# Minibinder mutations against an AIG2-like domain protein

The binder covered a surface of helices and loops on the gamma-glutamylcyclotransferase AIG2-like domain-containing protein from an Actinomycetes bacterium, where aromatic side chains lie among acidic and basic ones. All structures and effects on binding were computed, not measured.

Target sequence: MNEFTPTTQLISLDTLPNPHLYFAYGSNLDPEQMQWRCPDALAIGAARLDDWAWRIGGRGYATVSPSPGSQVWGAIWNLSDEDLHTLDRYEGVAGGLYRREPIIVIANDQTIETLIYIENYNDVGVPRPDYIQRIIAGAQWFGLPGAWINELADTEM

Starting binder, 63 residues: VSKDERINHPSPEERKIADKEMREYTKKTKGKSDEEVAKEEAKVVKKLKEKGFSEDYIESLLN

This is the structural model for those sequences.
């Protein structure tokens, strides 16, 4: 688990060691950050969220909004209960910054029910320092499409 | 060190230093009350400022 290479692909969800699947599209794509936020987490692989659009919110962090025809690329992590509680803290769920919801994503042509964090605000902003680079590092590590990585890089203008 | 010299875009080595501090912070706050977490947050923020990291970068690690 201390290795930051995706080691599982196409394994049965019934055999996973942890109870939760979580779709990341922001800085939690970065395996170095996830190592200290969620030490039990297992990287599952790249996934796509259809009919949503990615943006930077007014606080400078990533979020998503419903957008028919749009797509968001990210990745699935398999989280322990402890990992999920720690993520809720970082996402400010108790303070109403982000909310945690179920959502369906596509991985290897399969629909997978996961958890997602969505910001409770509808504003637009400029990314925090180094934030996009941490997302790009994770996107590269998971092998997300080059076109998606280019869109992320263009946001840092 | 002035504000203009604070680390906003850390090198790989500087990122490892900050990540190490955040690992210890996350361990210390596991299962703790909101009041205890706020105290530990203030400590890690102070440590990272002393190491030259900008307030904007430090905030990004906490969110």
């Amino acid at each position: 688990m201390n290795e930051f290479t995706p080691t599982t692909q196409l394994i049965s969800l019934d055999t996973l060691p942890n109870p939760h699947l979580y779709f990341a599209y922001g800085s939690n794509l970065d395996p170095e950050q996830m190592q200290w936020r969620c030490p039990d987490a297992l990287a599952i692989g790249a996934a796509r969220l259809d009919d949503w659009a990615w943006r930077i919110g007014g606080r400078g962090y990533a979020t998503v909004s419903p957008s028919p025809g749009s797509q968001v690329w990210g990745a699935i992590w398999n989280l322990s209960d402890e990992d999920l509680h720690t993520l809720d803290r970082y996402e400010g769920v108790a303070g109403g910054l982000y909310r945690r919801e179920p959502i369906i994503v596509i991985a290897n042509d399969q629909t997978i029910e996961t958890l997602i964090y969505i910001e409770n605000y509808n504003d637009v902003g400029v990314p925090r320092p180094d934030y996009i680079q941490r997302i790009i590092a994770g996107a590269q590590w998971f092998g997300l499409p080059g076109a998606w990585i280019n869109e992320l890089a263009d946001t840092e203008m | 060190v002035s504000k203009d010299e604070r680390i906003n875009h850390p090198s790989p080595e500087e990122r490892k230093i900050a990540d190490k501090e955040m690992r210890e912070y996350t361990k210390k706050t596991k299962g703790k009350s909101d009041e205890e977490v706020a105290k530990e947050e203030a400590k890690v923020v102070k440590k990272l400022k002393e190491k030259g990291f900008s307030e904007d970068y430090i905030e990004s690690l906490l969110n």

Initially, the binder's first helix lay against target Trp36, and its third against target Arg37, Tyr61 and the Arg128 to Asp130 loop. Each variant was compared with the baseline, the best design up to that point. All mutations were in the binder.

Variant 1. The predicted grip of the Lys30Arg variant on the target neither tightened nor loosened. In the loop after the first helix, lysine had rested against target Glu82. Arginine added contact with target Pro39 and salt bridges to Asp40, Glu82 and Asp83. Despite suiting this acidic patch, it brought no clear benefit and was not kept.

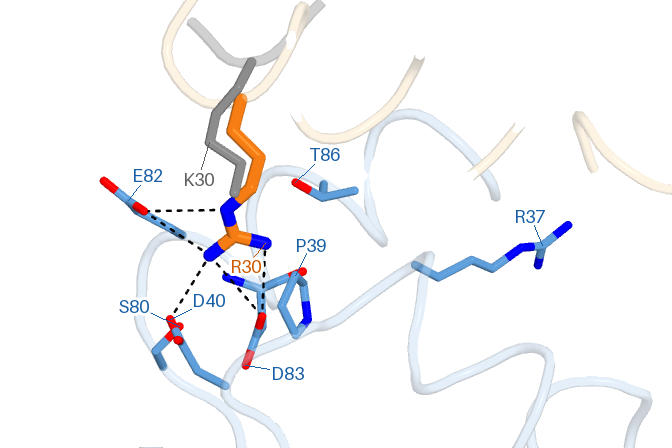
Lys30Arg near target Pro39, Asp40, Glu82 and Asp83, with the old side chain gray, the new one orange and target residues blue. These views use one predicted model apiece and draw its polar contacts as dashes; the text counts only contacts that most of the models share.

Variant 2. With Ser60Thr, the modelled hold of the binder on the target tightened. Serine, in the third helix, had only grazed target Arg37, Tyr61, Arg128 and Pro129. Threonine packed against Tyr61 and Arg128, its extra methyl group probably filling spare room. This became the baseline.

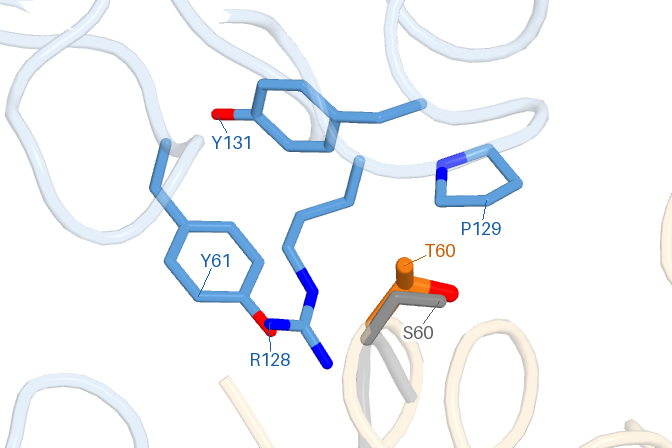
Ser60Thr with target Tyr61, Arg128, Pro129 and Tyr131.

Variant 3. In the prediction, Pro10Ala appeared to compromise binding. Proline, in the loop before the first helix, had brushed target Asp130, and alanine made a backbone hydrogen bond to it. Losing proline's rigidity may have cost more than the bond supplied. Pro10 stayed.

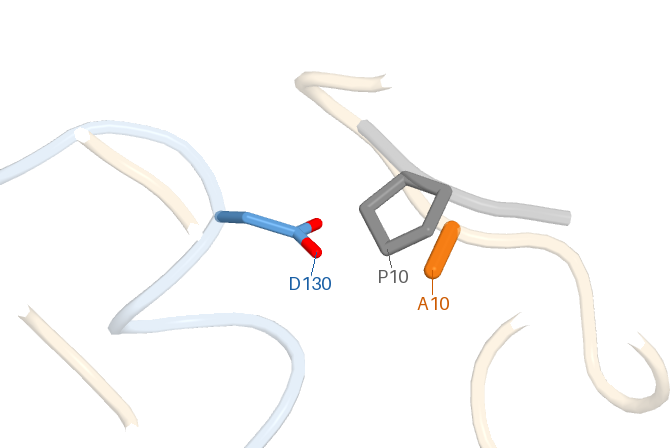
Pro10Ala beside target Asp130.

Variant 4. Predicted affinity for the Tyr57His and Glu59Arg variant went down sharply. In the third helix, Tyr57 had packed against target Asp130 and hydrogen-bonded to Arg134, while the Glu59 backbone bonded to target Tyr61. The variant could not be placed reliably on the target. A shorter ring or a positive charge near target Arg128 might have been responsible, but the mutations were not separated. Both were dropped.

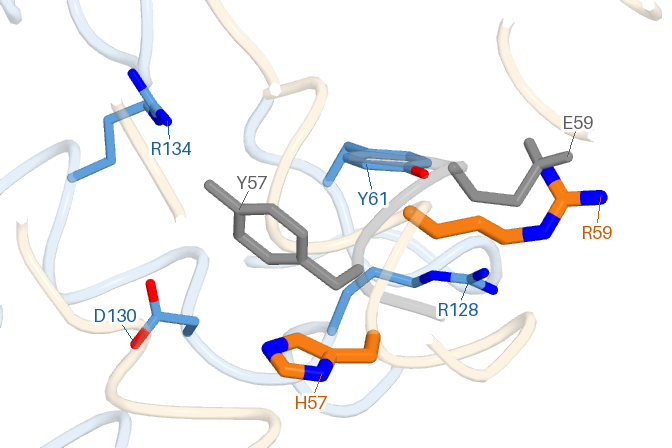
Tyr57His and Glu59Arg laid onto the earlier design's pose, with target Tyr61, Arg128, Asp130 and Arg134.

Variant 5. The bottom line on Asn8Phe was that predicted binding was unaffected. The loop asparagine had lain against target Pro129, whereas phenylalanine only skimmed Asp130, apparently finding nowhere to bury its ring. Asn8 was retained.

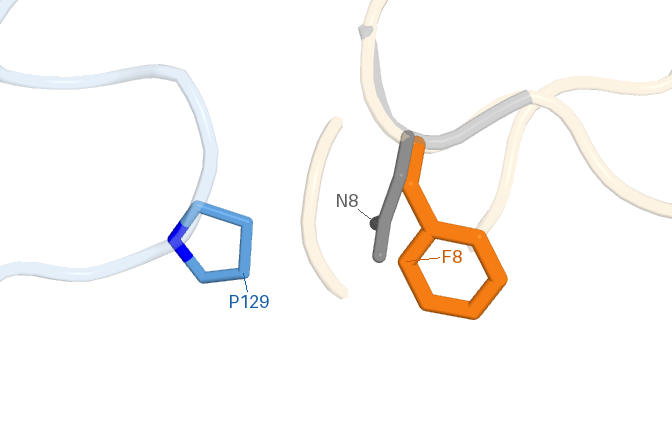
Asn8Phe beside target Pro129.

Variant 6. The computed grip of the Asp19Met variant stayed about the same. Aspartate, in the first helix, had packed against and hydrogen-bonded to target Trp36 and formed a salt bridge with Arg134, but sat near the like-charged Glu32. Methionine packed against Glu32 and Trp36. Relief from repulsion may have balanced the lost polar bonds, and the baseline stood.

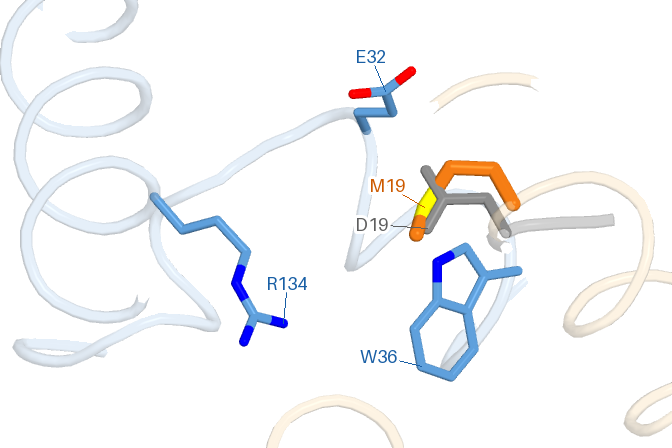
Asp19Met with target Glu32, Trp36 and Arg134.

Variant 7. With Arg15Gln and Asn63Leu, the predicted hold on the target loosened. In the first helix, glutamine gave up arginine's salt bridge to target Asp130 and lay against Arg134, previously a like-charged neighbor. At the C-terminus, leucine kept the backbone bond to target Arg37 and packed against Tyr61 and Glu91, but lost asparagine's hydrogen bond to Tyr61. Either polar loss could have mattered, and neither mutation was kept.

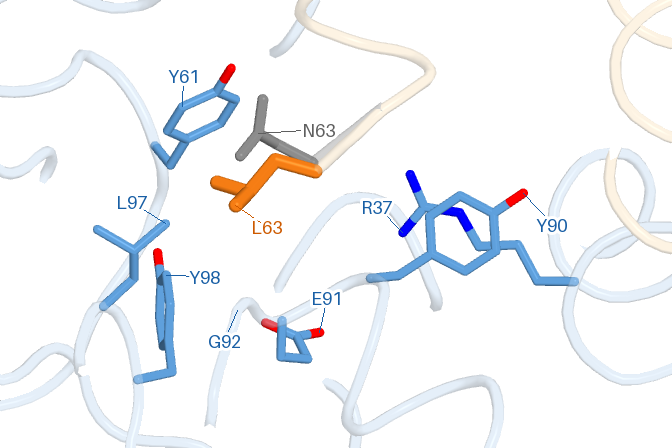
Asn63Leu with target Arg37, Tyr61, Tyr90 and Glu91.

Variant 8. According to the calculation, Asn63Thr appeared to be neutral. Threonine preserved the backbone bond to target Arg37 and the packing against Tyr61, but not the hydrogen bond to Tyr61, which therefore seemed dispensable. The baseline was unchanged.

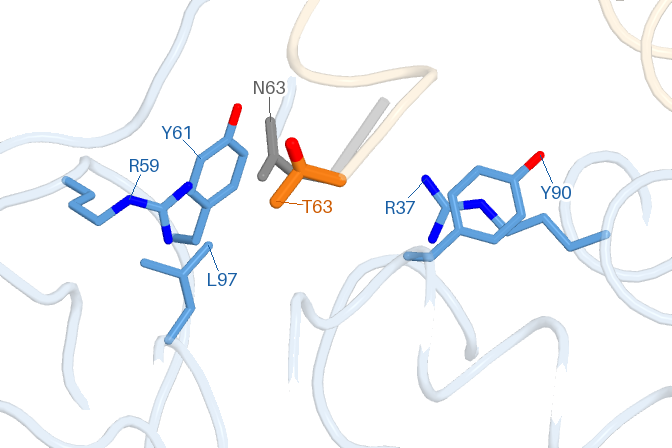
Asn63Thr with target Arg37, Arg59 and Tyr61.

Variant 9. Predicted affinity for the Tyr25Phe variant stayed the same. Tyrosine, in the first helix, had packed against target Tyr90, which phenylalanine hardly reached. Binder Thr26 also switched its hydrogen bond from Tyr90 to the backbone of target Trp36. The tyrosine hydroxyl seemed to add little, and the mutation was not adopted.

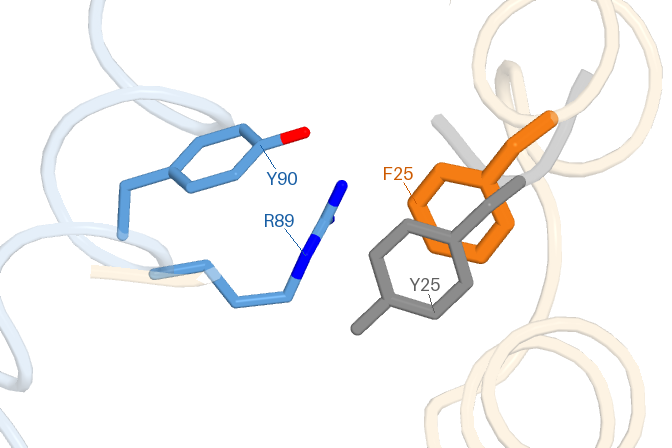
Tyr25Phe near target Arg89 and Tyr90.

Variant 10. For Glu59Leu, the computed bottom line was no real change in binding. Leucine kept the backbone bond to target Tyr61 and added packing against Arg128. An acid was apparently not essential here, although Glu59 remained in the baseline.

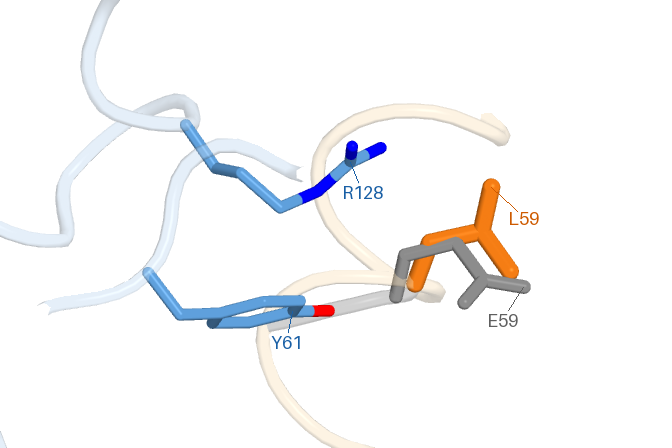
Glu59Leu with target Tyr61 and Arg128.

Variant 11. The modelled grip of the Asp19Phe variant on the target tightened. Phenylalanine gave up aspartate's bonds to target Trp36 and Arg134, removed the charge near Glu32, and packed against Glu32, Gln33 and Trp36. Binder Thr60 gained hydrogen bonds to target Arg37 and Arg134. Methionine had also removed the charge and allowed those Thr60 bonds without benefit, so the ring's broader packing was the likelier cause. This became the baseline.

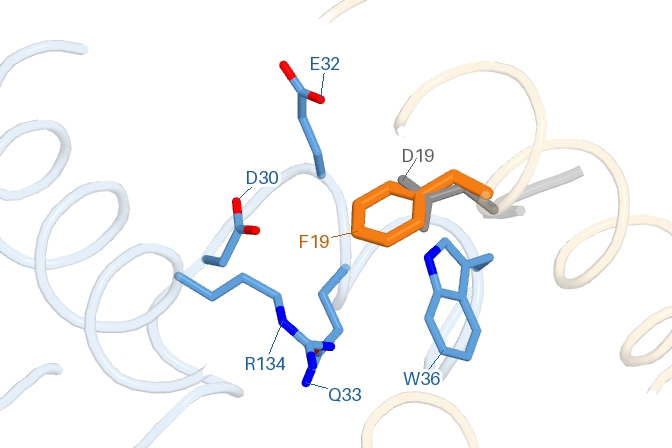
Asp19Phe with target Glu32, Gln33, Trp36 and Arg134.

Variant 12. With Thr26Phe, the predicted hold of the binder loosened. Threonine, in the first helix, had packed against target Trp36 and hydrogen-bonded to its backbone. Phenylalanine touched target Trp36, Arg37, Thr86 and Tyr90 but could not make that bond, and binder Thr60 lost its backbone bond to Arg37. The ring may have been too bulky, and Thr26 stayed.

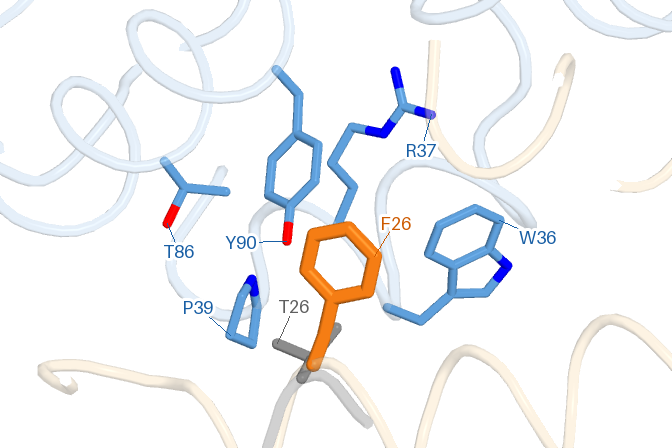
Thr26Phe among target Trp36, Arg37, Thr86 and Tyr90.

Variant 13. In the model, Lys30Arg with Asn63Ser appeared to boost binding. Arginine traded lysine's salt bridge to target Glu82 for bridges to Asp40 and Asp83, and packed against Pro39 and Glu82. Serine kept the contacts with target Arg37 and Tyr61 while losing a hydrogen bond to Arg59. Lys30Arg had been neutral on an earlier baseline and Asn63Ser was never tried alone, so neither could take the credit. Both entered the baseline.

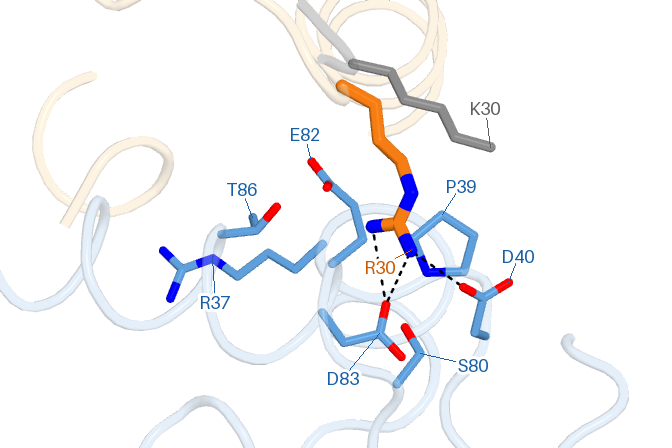
Lys30Arg with target Pro39, Asp40, Glu82 and Asp83.

Variant 14. Predicted affinity for the Pro10Arg variant went down. Arginine lay against target Asp130, as proline had, and added a backbone bond but no salt bridge. Binder His9 lost contact with target Pro129. Together with the alanine result, this suggested that proline shaped the loop, and it was retained.

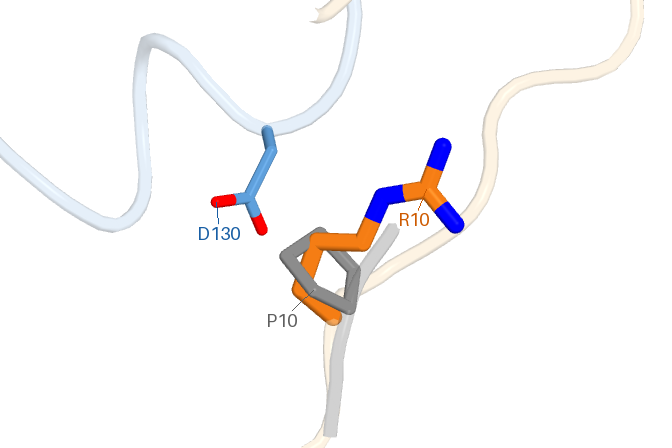
Pro10Arg beside target Asp130.

Variant 15. The bottom line on Arg15Met was poorer predicted binding. In this baseline, arginine only grazed target Asp30 and Glu32, and methionine made no lasting contact. Such light contacts explained little, although longer-range attraction to those acids may have been lost. Arg15 stayed.

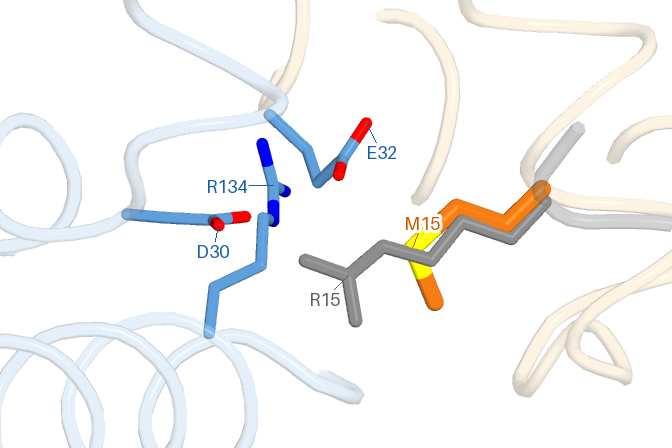
Arg15Met near target Asp30, Glu32 and Arg134.

Variant 16. The computed grip of the Phe19Lys variant loosened. Lysine still touched target Trp36 and hydrogen-bonded to Gln35, but lost the packing against Glu32 and Gln33. A flexible, charged chain seemed a poor substitute for the flat ring, so Phe19 was kept.

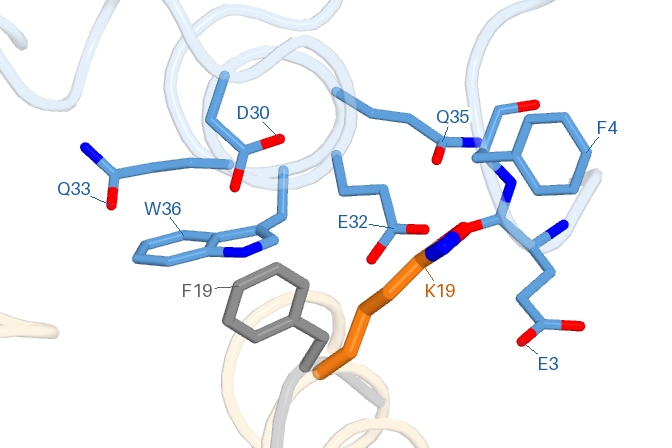
Phe19Lys with target Glu32, Gln33, Gln35 and Trp36.

Variant 17. With Arg30Val and Glu59Trp, the modelled hold on the target loosened. Valine still touched target Glu82 but lost Pro39 and the salt bridges to Asp40 and Asp83. Tryptophan barely reached target Tyr61 and gave up the bridge that Glu59 made to Arg128 in this baseline. Lost charge pairing was a plausible cause, though the mutations' shares were unknown. Both were discarded.

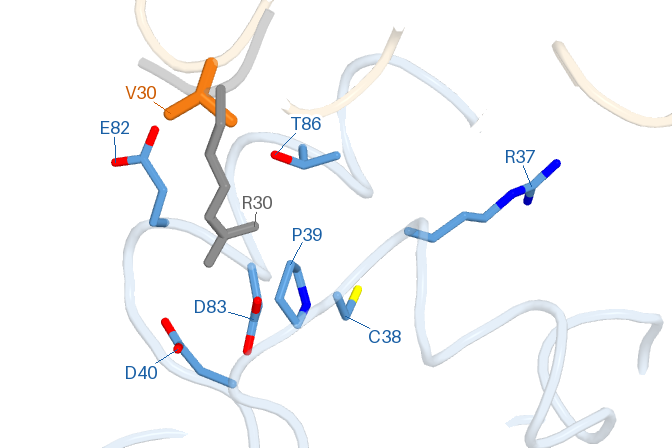
Arg30Val with target Pro39, Asp40, Glu82 and Asp83.

Variant 18. By the calculation, Leu61Lys appeared to compromise binding. Like leucine, this third-helix lysine packed against target Trp36 and made a backbone bond to Arg37, but binder Thr60 lost a hydrogen bond to target Arg134. A positive charge probably fitted badly near those arginines. Leu61 remained.

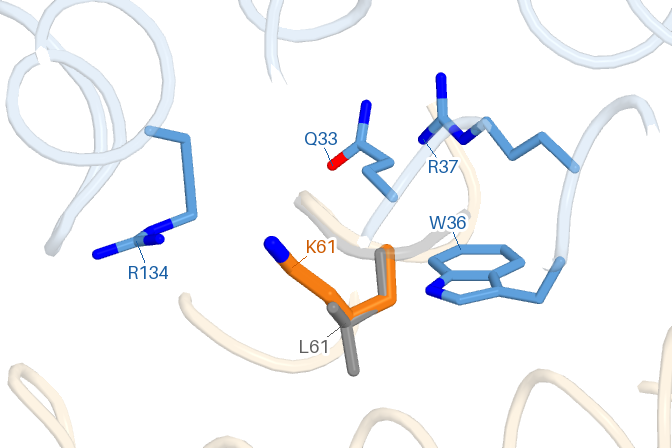
Leu61Lys with target Gln33, Trp36, Arg37 and Arg134.

Variant 19. Predicted affinity for the His9Phe variant stayed the same. The loop histidine had packed against target Pro129, and phenylalanine reached Asp130 as well. Either ring seemed adequate, and the baseline stood.

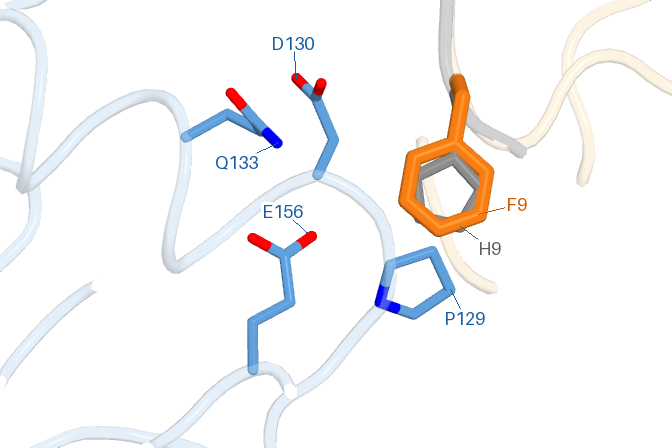
His9Phe with target Pro129 and Asp130.

The best design was variant 13, carrying Asp19Phe, Lys30Arg, Ser60Thr and Asn63Ser. It had a confidently modelled interface and was predicted to bind far better than the starting design.

Final binder: VSKDERINHPSPEERKIAFKEMREYTKKTRGKSDEEVAKEEAKVVKKLKEKGFSEDYIETLLS

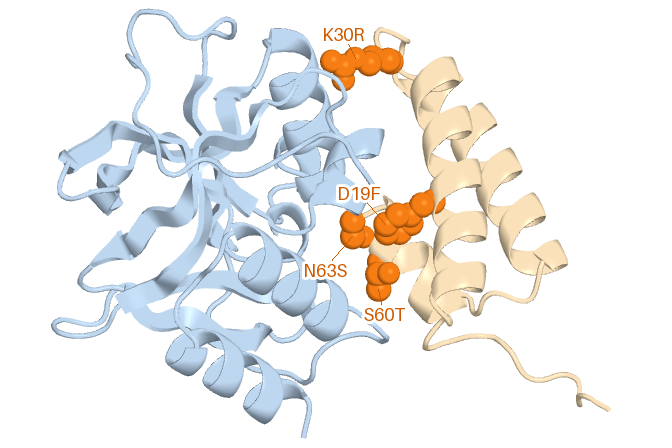
The final complex, with the target pale blue, the binder pale orange and side chains that differ from the start as orange spheres.

The predictions favored a binder that surrounded target Trp36, with an aromatic ring at position 19, leucine at 61 and a small hydrogen-bonding threonine at 26, alongside Met22 and Arg23. They also favored threonine at 60, against target Tyr61 and Arg128, and retaining Pro10 and Arg15. Arg30, facing the target's acidic patch, and a small polar Ser63 were favored as a pair. Binder Asp56 and Glu59 paired with target Arg128, although leucine was tolerated at 59, and Tyr57 covered target Asp130.

The predictions argued against lysine at 19 or 61, a bulky ring at 26, and above all the combination of His57 with Arg59. Phenylalanine at 8, 9 or 25 offered no computed gain, and additional contacts alone did not reliably improve a design.